# Residue replacements in a minibinder against a TerD domain-containing protein

The target was a TerD domain-containing protein, of which the sequence below may cover a single domain.

Target sequence: MSTTLQTGHRINLEKSAPGLKRVRIGLGWKVNAAAGHAFDLDSSVFLCRKDADDHPVMISNAHFVYYNHTTSPDGAVVHSGDNRTGDKDGDDEVITVDLAKVDAAVMEMPIVVTIHEAEARKQNFGSVSGAYVKVYNDDTGETIAEYNLNEDYSDKTALQFGSLYRKDGEWRFQAVGAGFKLNLATFIRKLGGTV

Starting binder sequence: GELDVKGLSYKEMMEAFDKAVDEAEDAYYAAGKSPEAKKKYDARIAELSRKFAEYMFEYKARQ

Backbone model:
Amino acid sequence: MSTTLQTGHRINLEKSAPGLKRVRIGLGWKVNAAAGHAFDLDSSVFLCRKDADDHPVMISNAHFVYYNHTTSPDGAVVHSGDNRTGDKDGDDEVITVDLAKVDAAVMEMPIVVTIHEAEARKQNFGSVSGAYVKVYNDDTGETIAEYNLNEDYSDKTALQFGSLYRKDGEWRFQAVGAGFKLNLATFIRKLGGTV
Amino acid sequence: GELDVKGLSYKEMMEAFDKAVDEAEDAYYAAGKSPEAKKKYDARIAELSRKFAEYMFEYKARQ
């Protein structure tokens, strides 16, 4: 039985899905016709440790996954790289995580969607509706949790949909729904990376 | 509710929030995930989400 999450809601995936080994993150959205142009939305996952203040910091510049770098250094996180690959559940983009392979240093994996060239194209998430993230048990196909991003993001060009994270050795998911006025490069720098 | 977030550091707030969510999840599962237990759980999560949003609003204002 799946759980519908609210903004900020955290769920213990191992309690919700005992024996969970592989997580599938399905992301979806609709760009409405009022946007005037096709939007190039890209999802990224960052593999982070926590600093002394508990803020996520990328392990290295290689520790993020997106369409043009589809597999994490530990082999645990895989981005589909193709909207059609995840289409069996209707998701626009799919990311899978083999929990046992995740490097022990990785404590949080923010899941972020950015708009390509948003500033130059004068685009923002105000023209996007129906945005969601679904967390599946990839081995059974069952949906563990889902979160619909229903807030007003009219002035934002990046959204953190959620995070996978671990605490006390147990994997969890947080529905985040935080909007930002920044691009992918700036988000990388926010997490301690260089571009 | 009972979670007081005023004056907490970011780390303290995240730890307190995680603890409160864990307690709500444990109570929900201990009650057998009944429809009644789900309503209590959902209400608690909504309360915690509001407190999280209040904290983040104040936290961003201090940055």

All structures and outcomes described here were predicted by computation, and none was measured in an experiment.

## Step 1: A46→S

The replacement A46→S, in the binder's second helix, left predicted affinity about the same. Serine added a hydroxyl to a small side chain, but neither version of the binder could be placed reliably on the target, so no partner for that group could be identified. The starting design was retained.

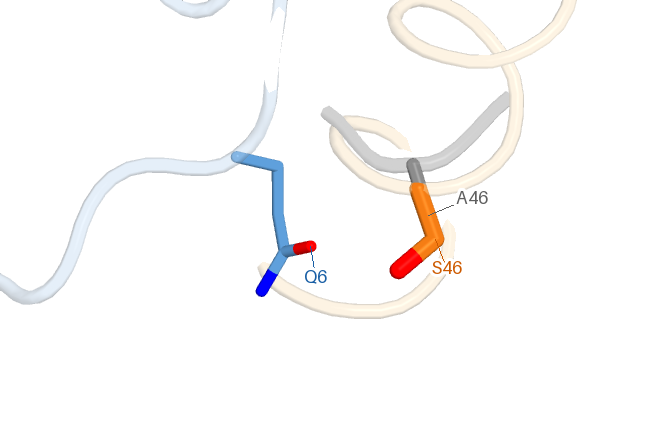
The A46→S site near target Q6, with the old side chain in gray, the new one in orange and the target residue in blue. Here and below, any dashes link polar atoms that lie close in one sampled model; a bond that most other predictions lack is treated as absent in the text.

## Step 2: Y29→T

With Y29→T in the first helix, the binder ranked about level with the starting design. A large aromatic ring, whose place on the target was uncertain, gave way to a short, branched side chain that made no consistent contact. The replacement was not kept.

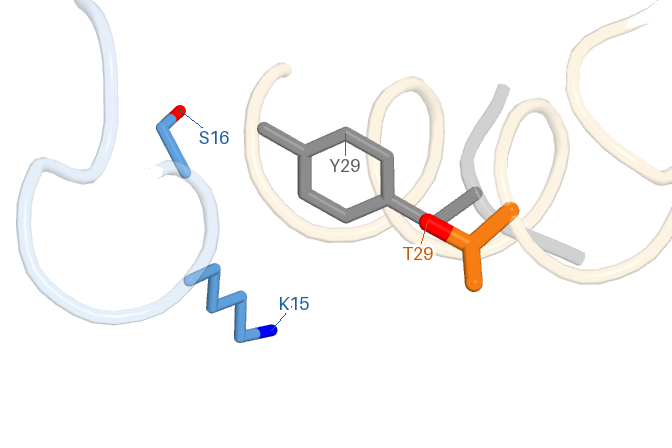
Y29→T, shown with target K15 and S16.

## Step 3: Y59→I

Y59→I, near the end of the second helix, underperformed in silico and was dropped. Isoleucine preserved hydrophobic character but gave up the ring and its hydrogen-bonding hydroxyl. With no dependable binding geometry for either design, the decline could not be traced to a contact.

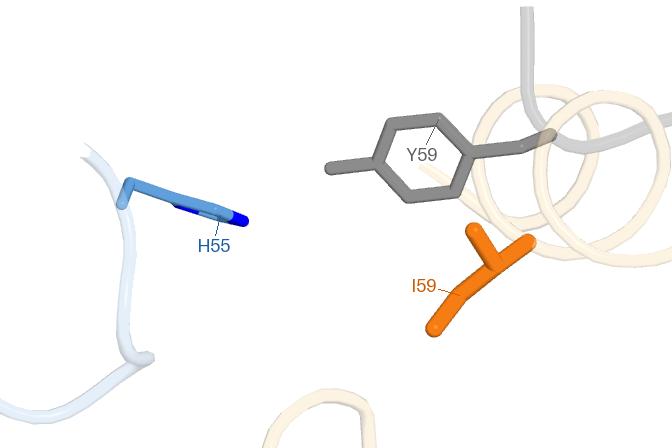
Y59→I beside target H55.

## Step 4: D42→L

Predicted affinity was essentially unchanged by D42→L. The second helix lost a negative charge and gained a hydrophobic side chain, yet the binder's position on the target remained unresolved. Aspartate stayed.

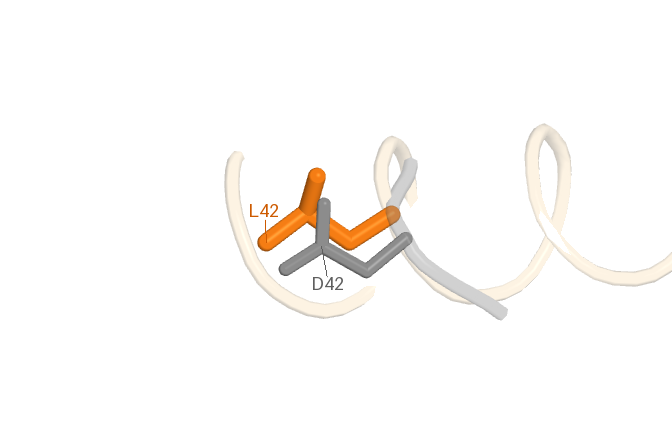
D42→L, with no target residue near enough to be drawn.

## Step 5: Y59→R

The Y59→R variant ranked lower than the starting design and was set aside. Its placement was again uncertain. Since both a hydrophobic and a positively charged substitute had fallen short, the position may have favored something particular to tyrosine, such as a flat ring with a polar tip.

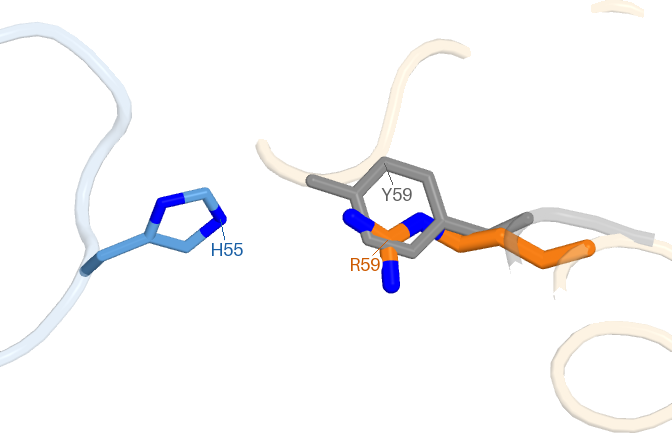
Y59→R, shown with target H55.

## Step 6: D22→N

D22→N, in the first helix, was expected to reduce affinity and was not adopted. Asparagine is close to aspartate in size but neutral, which suggested that the negative charge mattered. Neither model was reliable enough to identify a partner for that charge.

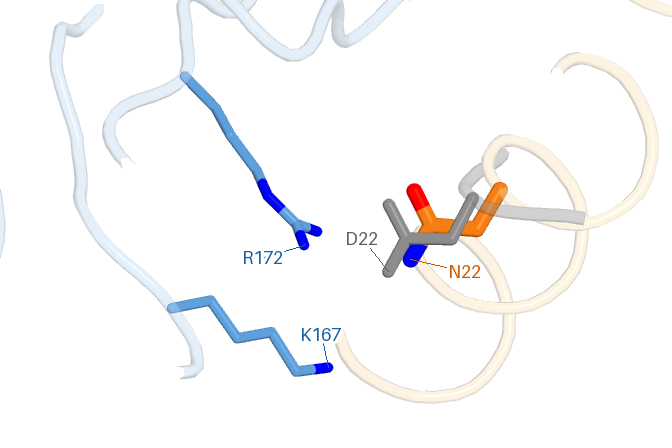
D22→N near target K167 and R172.

## Step 7: K11→Y

Predicted affinity decreased with K11→Y, early in the first helix. A flexible, positively charged side chain became a bulky aromatic one. Neither design had a well-defined binding mode, so contacts offered no explanation, and lysine was retained.

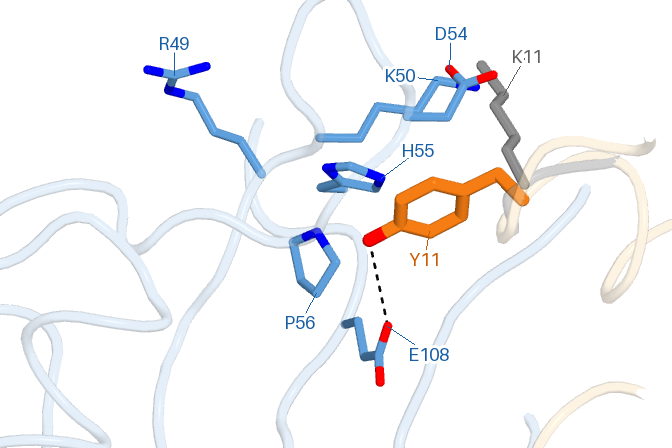
K11→Y, with the old binder laid onto the new pose, among target R49, K50, D54, H55, P56 and E108.

## Step 8: D18→Q

The design carrying D18→Q was expected to be a weaker binder and was discarded. Glutamine both removed a charge from the first helix and lengthened the side chain by one carbon. The uncertain structures could not separate these effects.

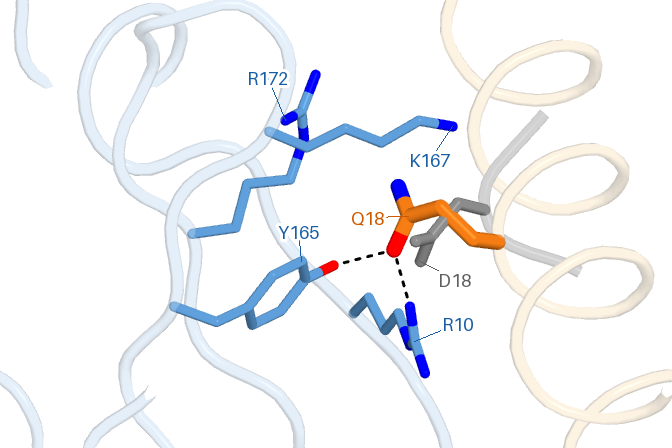
D18→Q with target R10, Y165, K167 and R172.

## Step 9: Y41→Q

Y41→Q, in the second helix, ranked lower, so tyrosine stayed. Glutamine can form hydrogen bonds but lacks the broad packing surface of a ring. That loss was a possible cause, although neither design was positioned well enough to show it.

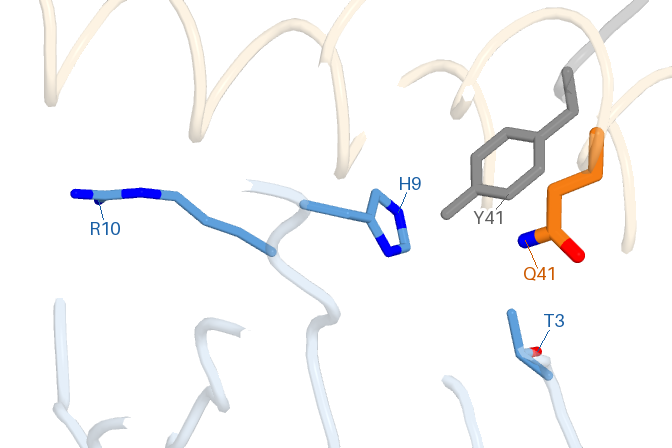
Y41→Q near target T3, H9 and R10.

## Step 10: D18→N

D18→N underperformed the starting design in silico and was also rejected. The binding mode was still unsettled, but the comparison with step 8 was useful. Neutral amides of both lengths had done worse than aspartate, pointing to lost charge as the likelier shared cause.

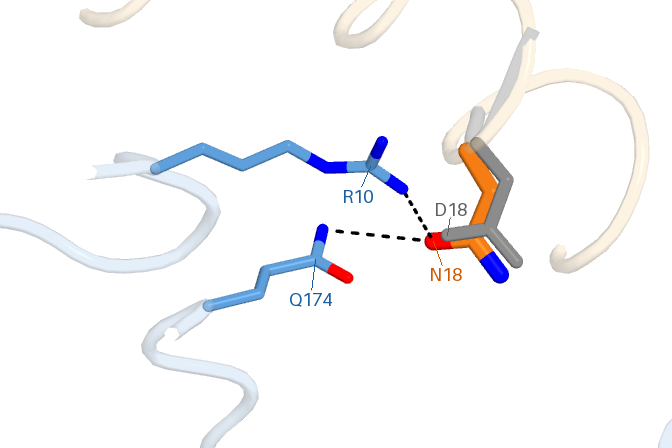
D18→N with target R10 and Q174, the old binder superimposed on the new pose.

## Step 11: F52→Y

Predicted affinity increased with F52→Y, in the second helix. Whereas the phenylalanine design had no reliable placement, Y52 rested against target G8 and Q174 and formed a hydrogen bond to Q174.

The only chemical addition was a hydroxyl. Glycine leaves room for a ring to lie close to a strand, and the hydrogen bond plausibly fixed that ring in one orientation. This variant became the best design so far, and Y52 was carried forward.

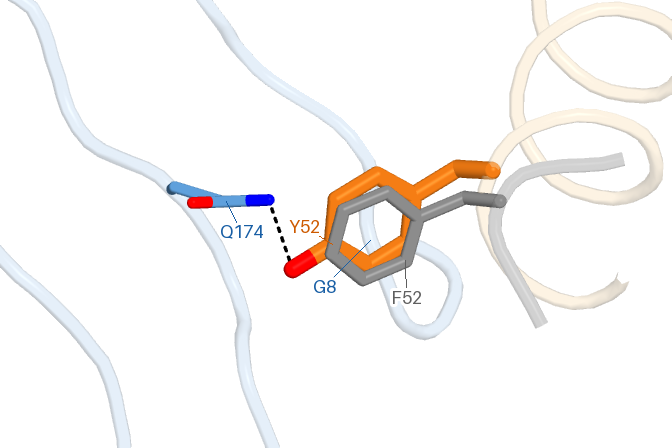
F52→Y with target G8 and Q174.

## Step 12: M14→D

Adding M14→D, in the first helix, gave a variant that ranked lower than the best design so far. Methionine had only grazed target R10 and D54. Aspartate formed salt bridges with target R10 and K167, and its backbone hydrogen-bonded to R10, but it also brought a negative charge close to target D54.

Other contacts shifted too. Binder D18 traded packing against target R10 for packing and a salt bridge with R172, and binder D22 gained a hydrogen bond to target N12. Binder F17 lost its packing against target G8, and binder Y41 its hydrogen bond to target H9. Repulsion and these losses may have outweighed the new salt bridges. The replacement was dropped.

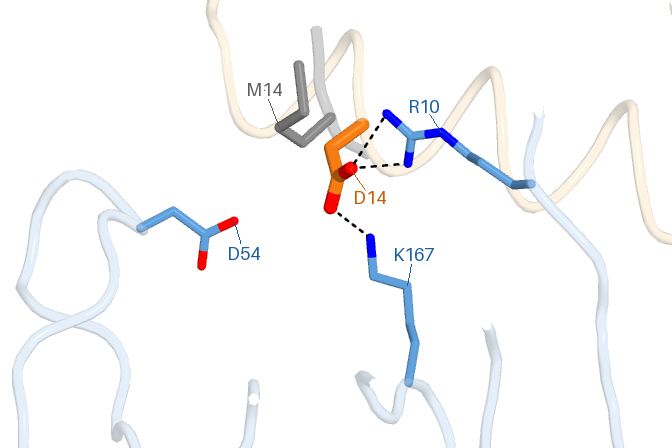
M14→D among target R10, D54 and K167.

## Step 13: E15→Y

E15→Y was expected to reduce affinity and was not kept. The glutamate, on the first helix, had made only marginal contact with target K167, yet with tyrosine the binder lost its well-defined placement. Charge attraction acts beyond direct contact, so glutamate may have contributed more than its light touch implied.

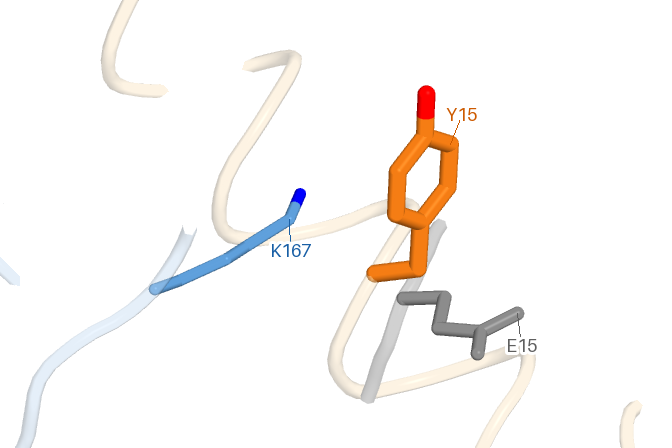
E15→Y beside target K167.

## Step 14: E25→N

The E25→N variant underperformed in silico. Glutamate had reached from the first helix to lie against target N12 and hydrogen-bond to its backbone, whereas the asparagine design could not be placed with confidence. The shorter, neutral side chain was perhaps unable to maintain that bond, and E25 was retained.

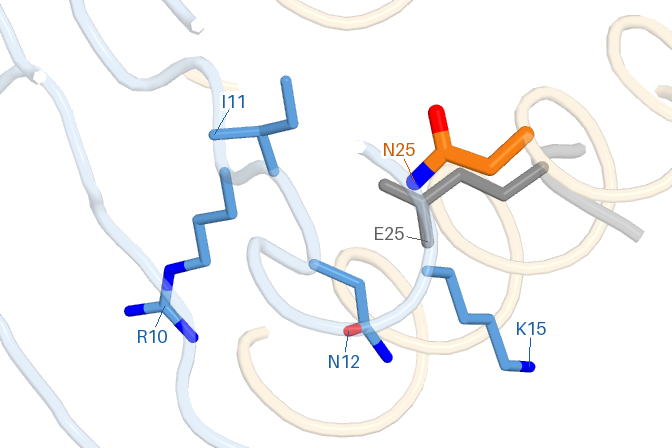
E25→N with target R10, I11, N12 and K15.

## Step 15: D22→H

Predicted affinity decreased sharply with D22→H. Aspartate had formed a salt bridge with target R172, despite lying near the like charge of target D168. With histidine, which is bulkier and mostly neutral, the binding mode became uncertain. Together with D22→N in step 6, this suggested that the position needed its negative charge to pair with the arginine. Aspartate was kept.

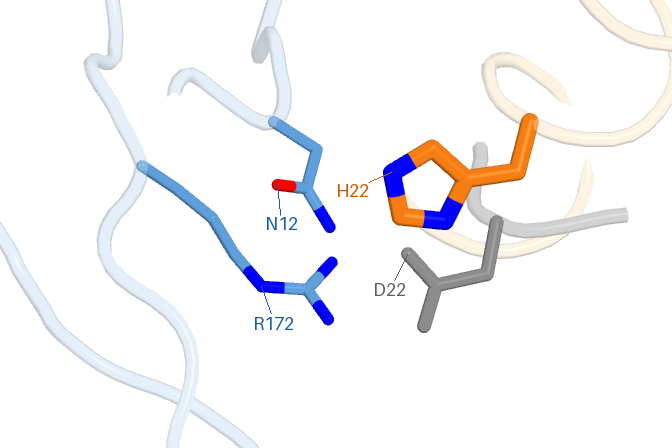
D22→H near target N12 and R172.

## Step 16: V21→N

V21→N, in the first helix, ranked far higher than the best design so far. Valine had simply packed against target R10. Asparagine preserved that packing and added a hydrogen bond to the backbone of the same residue.

Target R10 lies in a strand, and an exposed backbone group there can pair with an amide but not with valine's hydrocarbon side chain. Satisfying such a group probably accounted for much of the gain. N21 was carried forward alongside Y52.

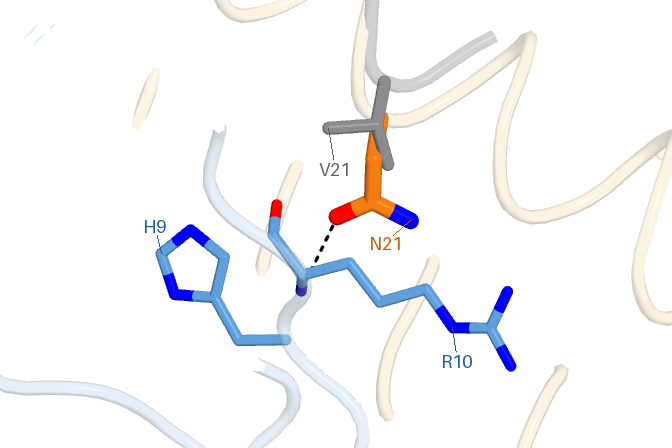
V21→N with target H9 and R10.

## Step 17: M14→N

M14→N was expected to enhance affinity further. In the best design so far, M14 had hydrogen-bonded to target R10 through its own backbone. Asparagine made hydrogen bonds to both target R10 and D54, although binder F17 no longer packed against target G8.

Aspartate, of nearly the same shape, had ranked lower here in step 12, albeit before N21 was present. A reasonable inference was that a site flanked by opposite charges suited a neutral amide, which can accept a hydrogen bond from arginine and donate one to aspartate without repulsion. N14 was kept.

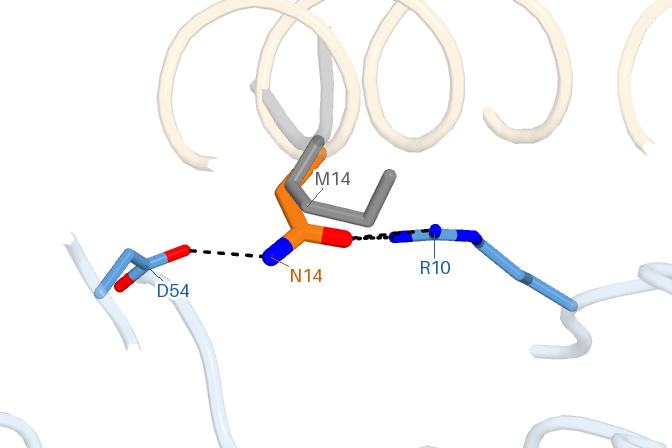
M14→N with target R10 and D54.

## Step 18: A46→L

A46→L made no appreciable difference to the ranking. Leucine, like alanine, only brushed target Q6, although neighboring binder I45 gained packing against that residue. As serine had also been neutral in step 1, position 46 appeared peripheral to the interface. Alanine remained.

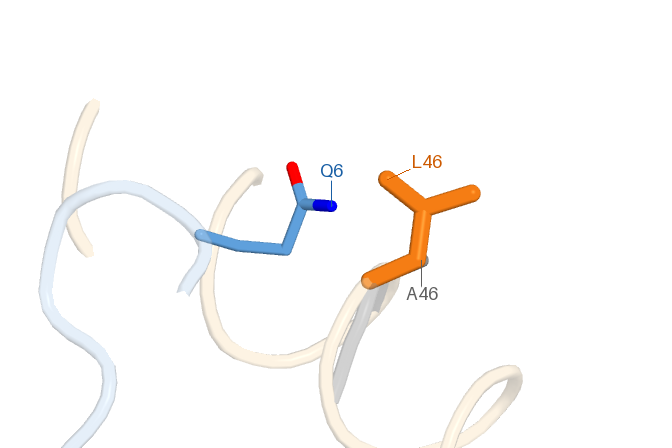
A46→L beside target Q6.

## The best design overall

The best design combined M14→N + V21→N + F52→Y. It ranked far higher than the starting design, and its interface was predicted with confidence.

Final binder sequence: GELDVKGLSYKEMNEAFDKANDEAEDAYYAAGKSPEAKKKYDARIAELSRKYAEYMFEYKARQ

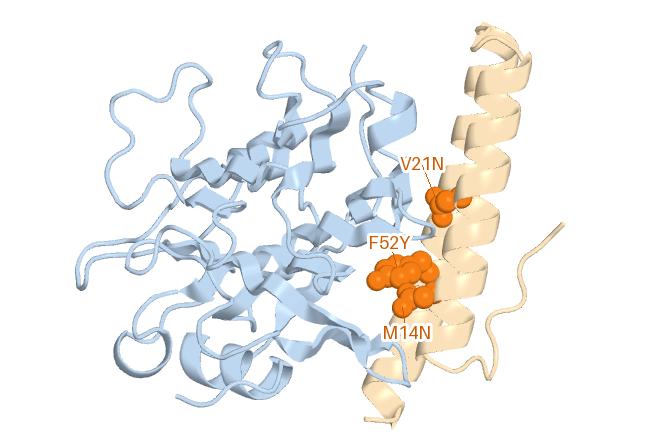
The whole final complex, with the target in pale blue, the binder in pale orange and the side chains that differ from the start as orange spheres.

## What this target wants from a binder

The predictions favored well-placed, neutral hydrogen-bonding groups around the target's strands. Asparagine at binder position 21, bonded to the backbone of target R10, gave the largest gain. Asparagine at 14 bridged target R10 and D54, while tyrosine at 52 lay against target T7 and G8 and bonded to Q174.

Acidic side chains were favored along the first helix. Binder D18 formed salt bridges with target R10 and K167 and a hydrogen bond to Y165. Binder D22 paired with target R172, and binder E25 reached the backbone of target N12. On the second helix, tyrosines were preferred at 41 and 59, where they hydrogen-bonded to target H9 and H55, respectively.

Several supporting positions were never varied, so their preferences remained untested. Binder Y10 packed against target D54 and H55, binder F17 against target R10, and binder I45 against target H9. Binder D26 formed a salt bridge with target K15, and binder S49 bonded to the backbone of target T7.

The predictions argued against removing the charges at binder positions 15, 18, 22 and 25, placing aspartate at 14 beside target D54, or giving up the tyrosines at 41 and 59. They also disfavored tyrosine in place of binder K11, which packed against target D54 in the final model. The replacements tried at 29, 42 and 46 made little difference, although binder Y29, which ultimately contacted target K15 and S16, was varied only while the binding mode was uncertain.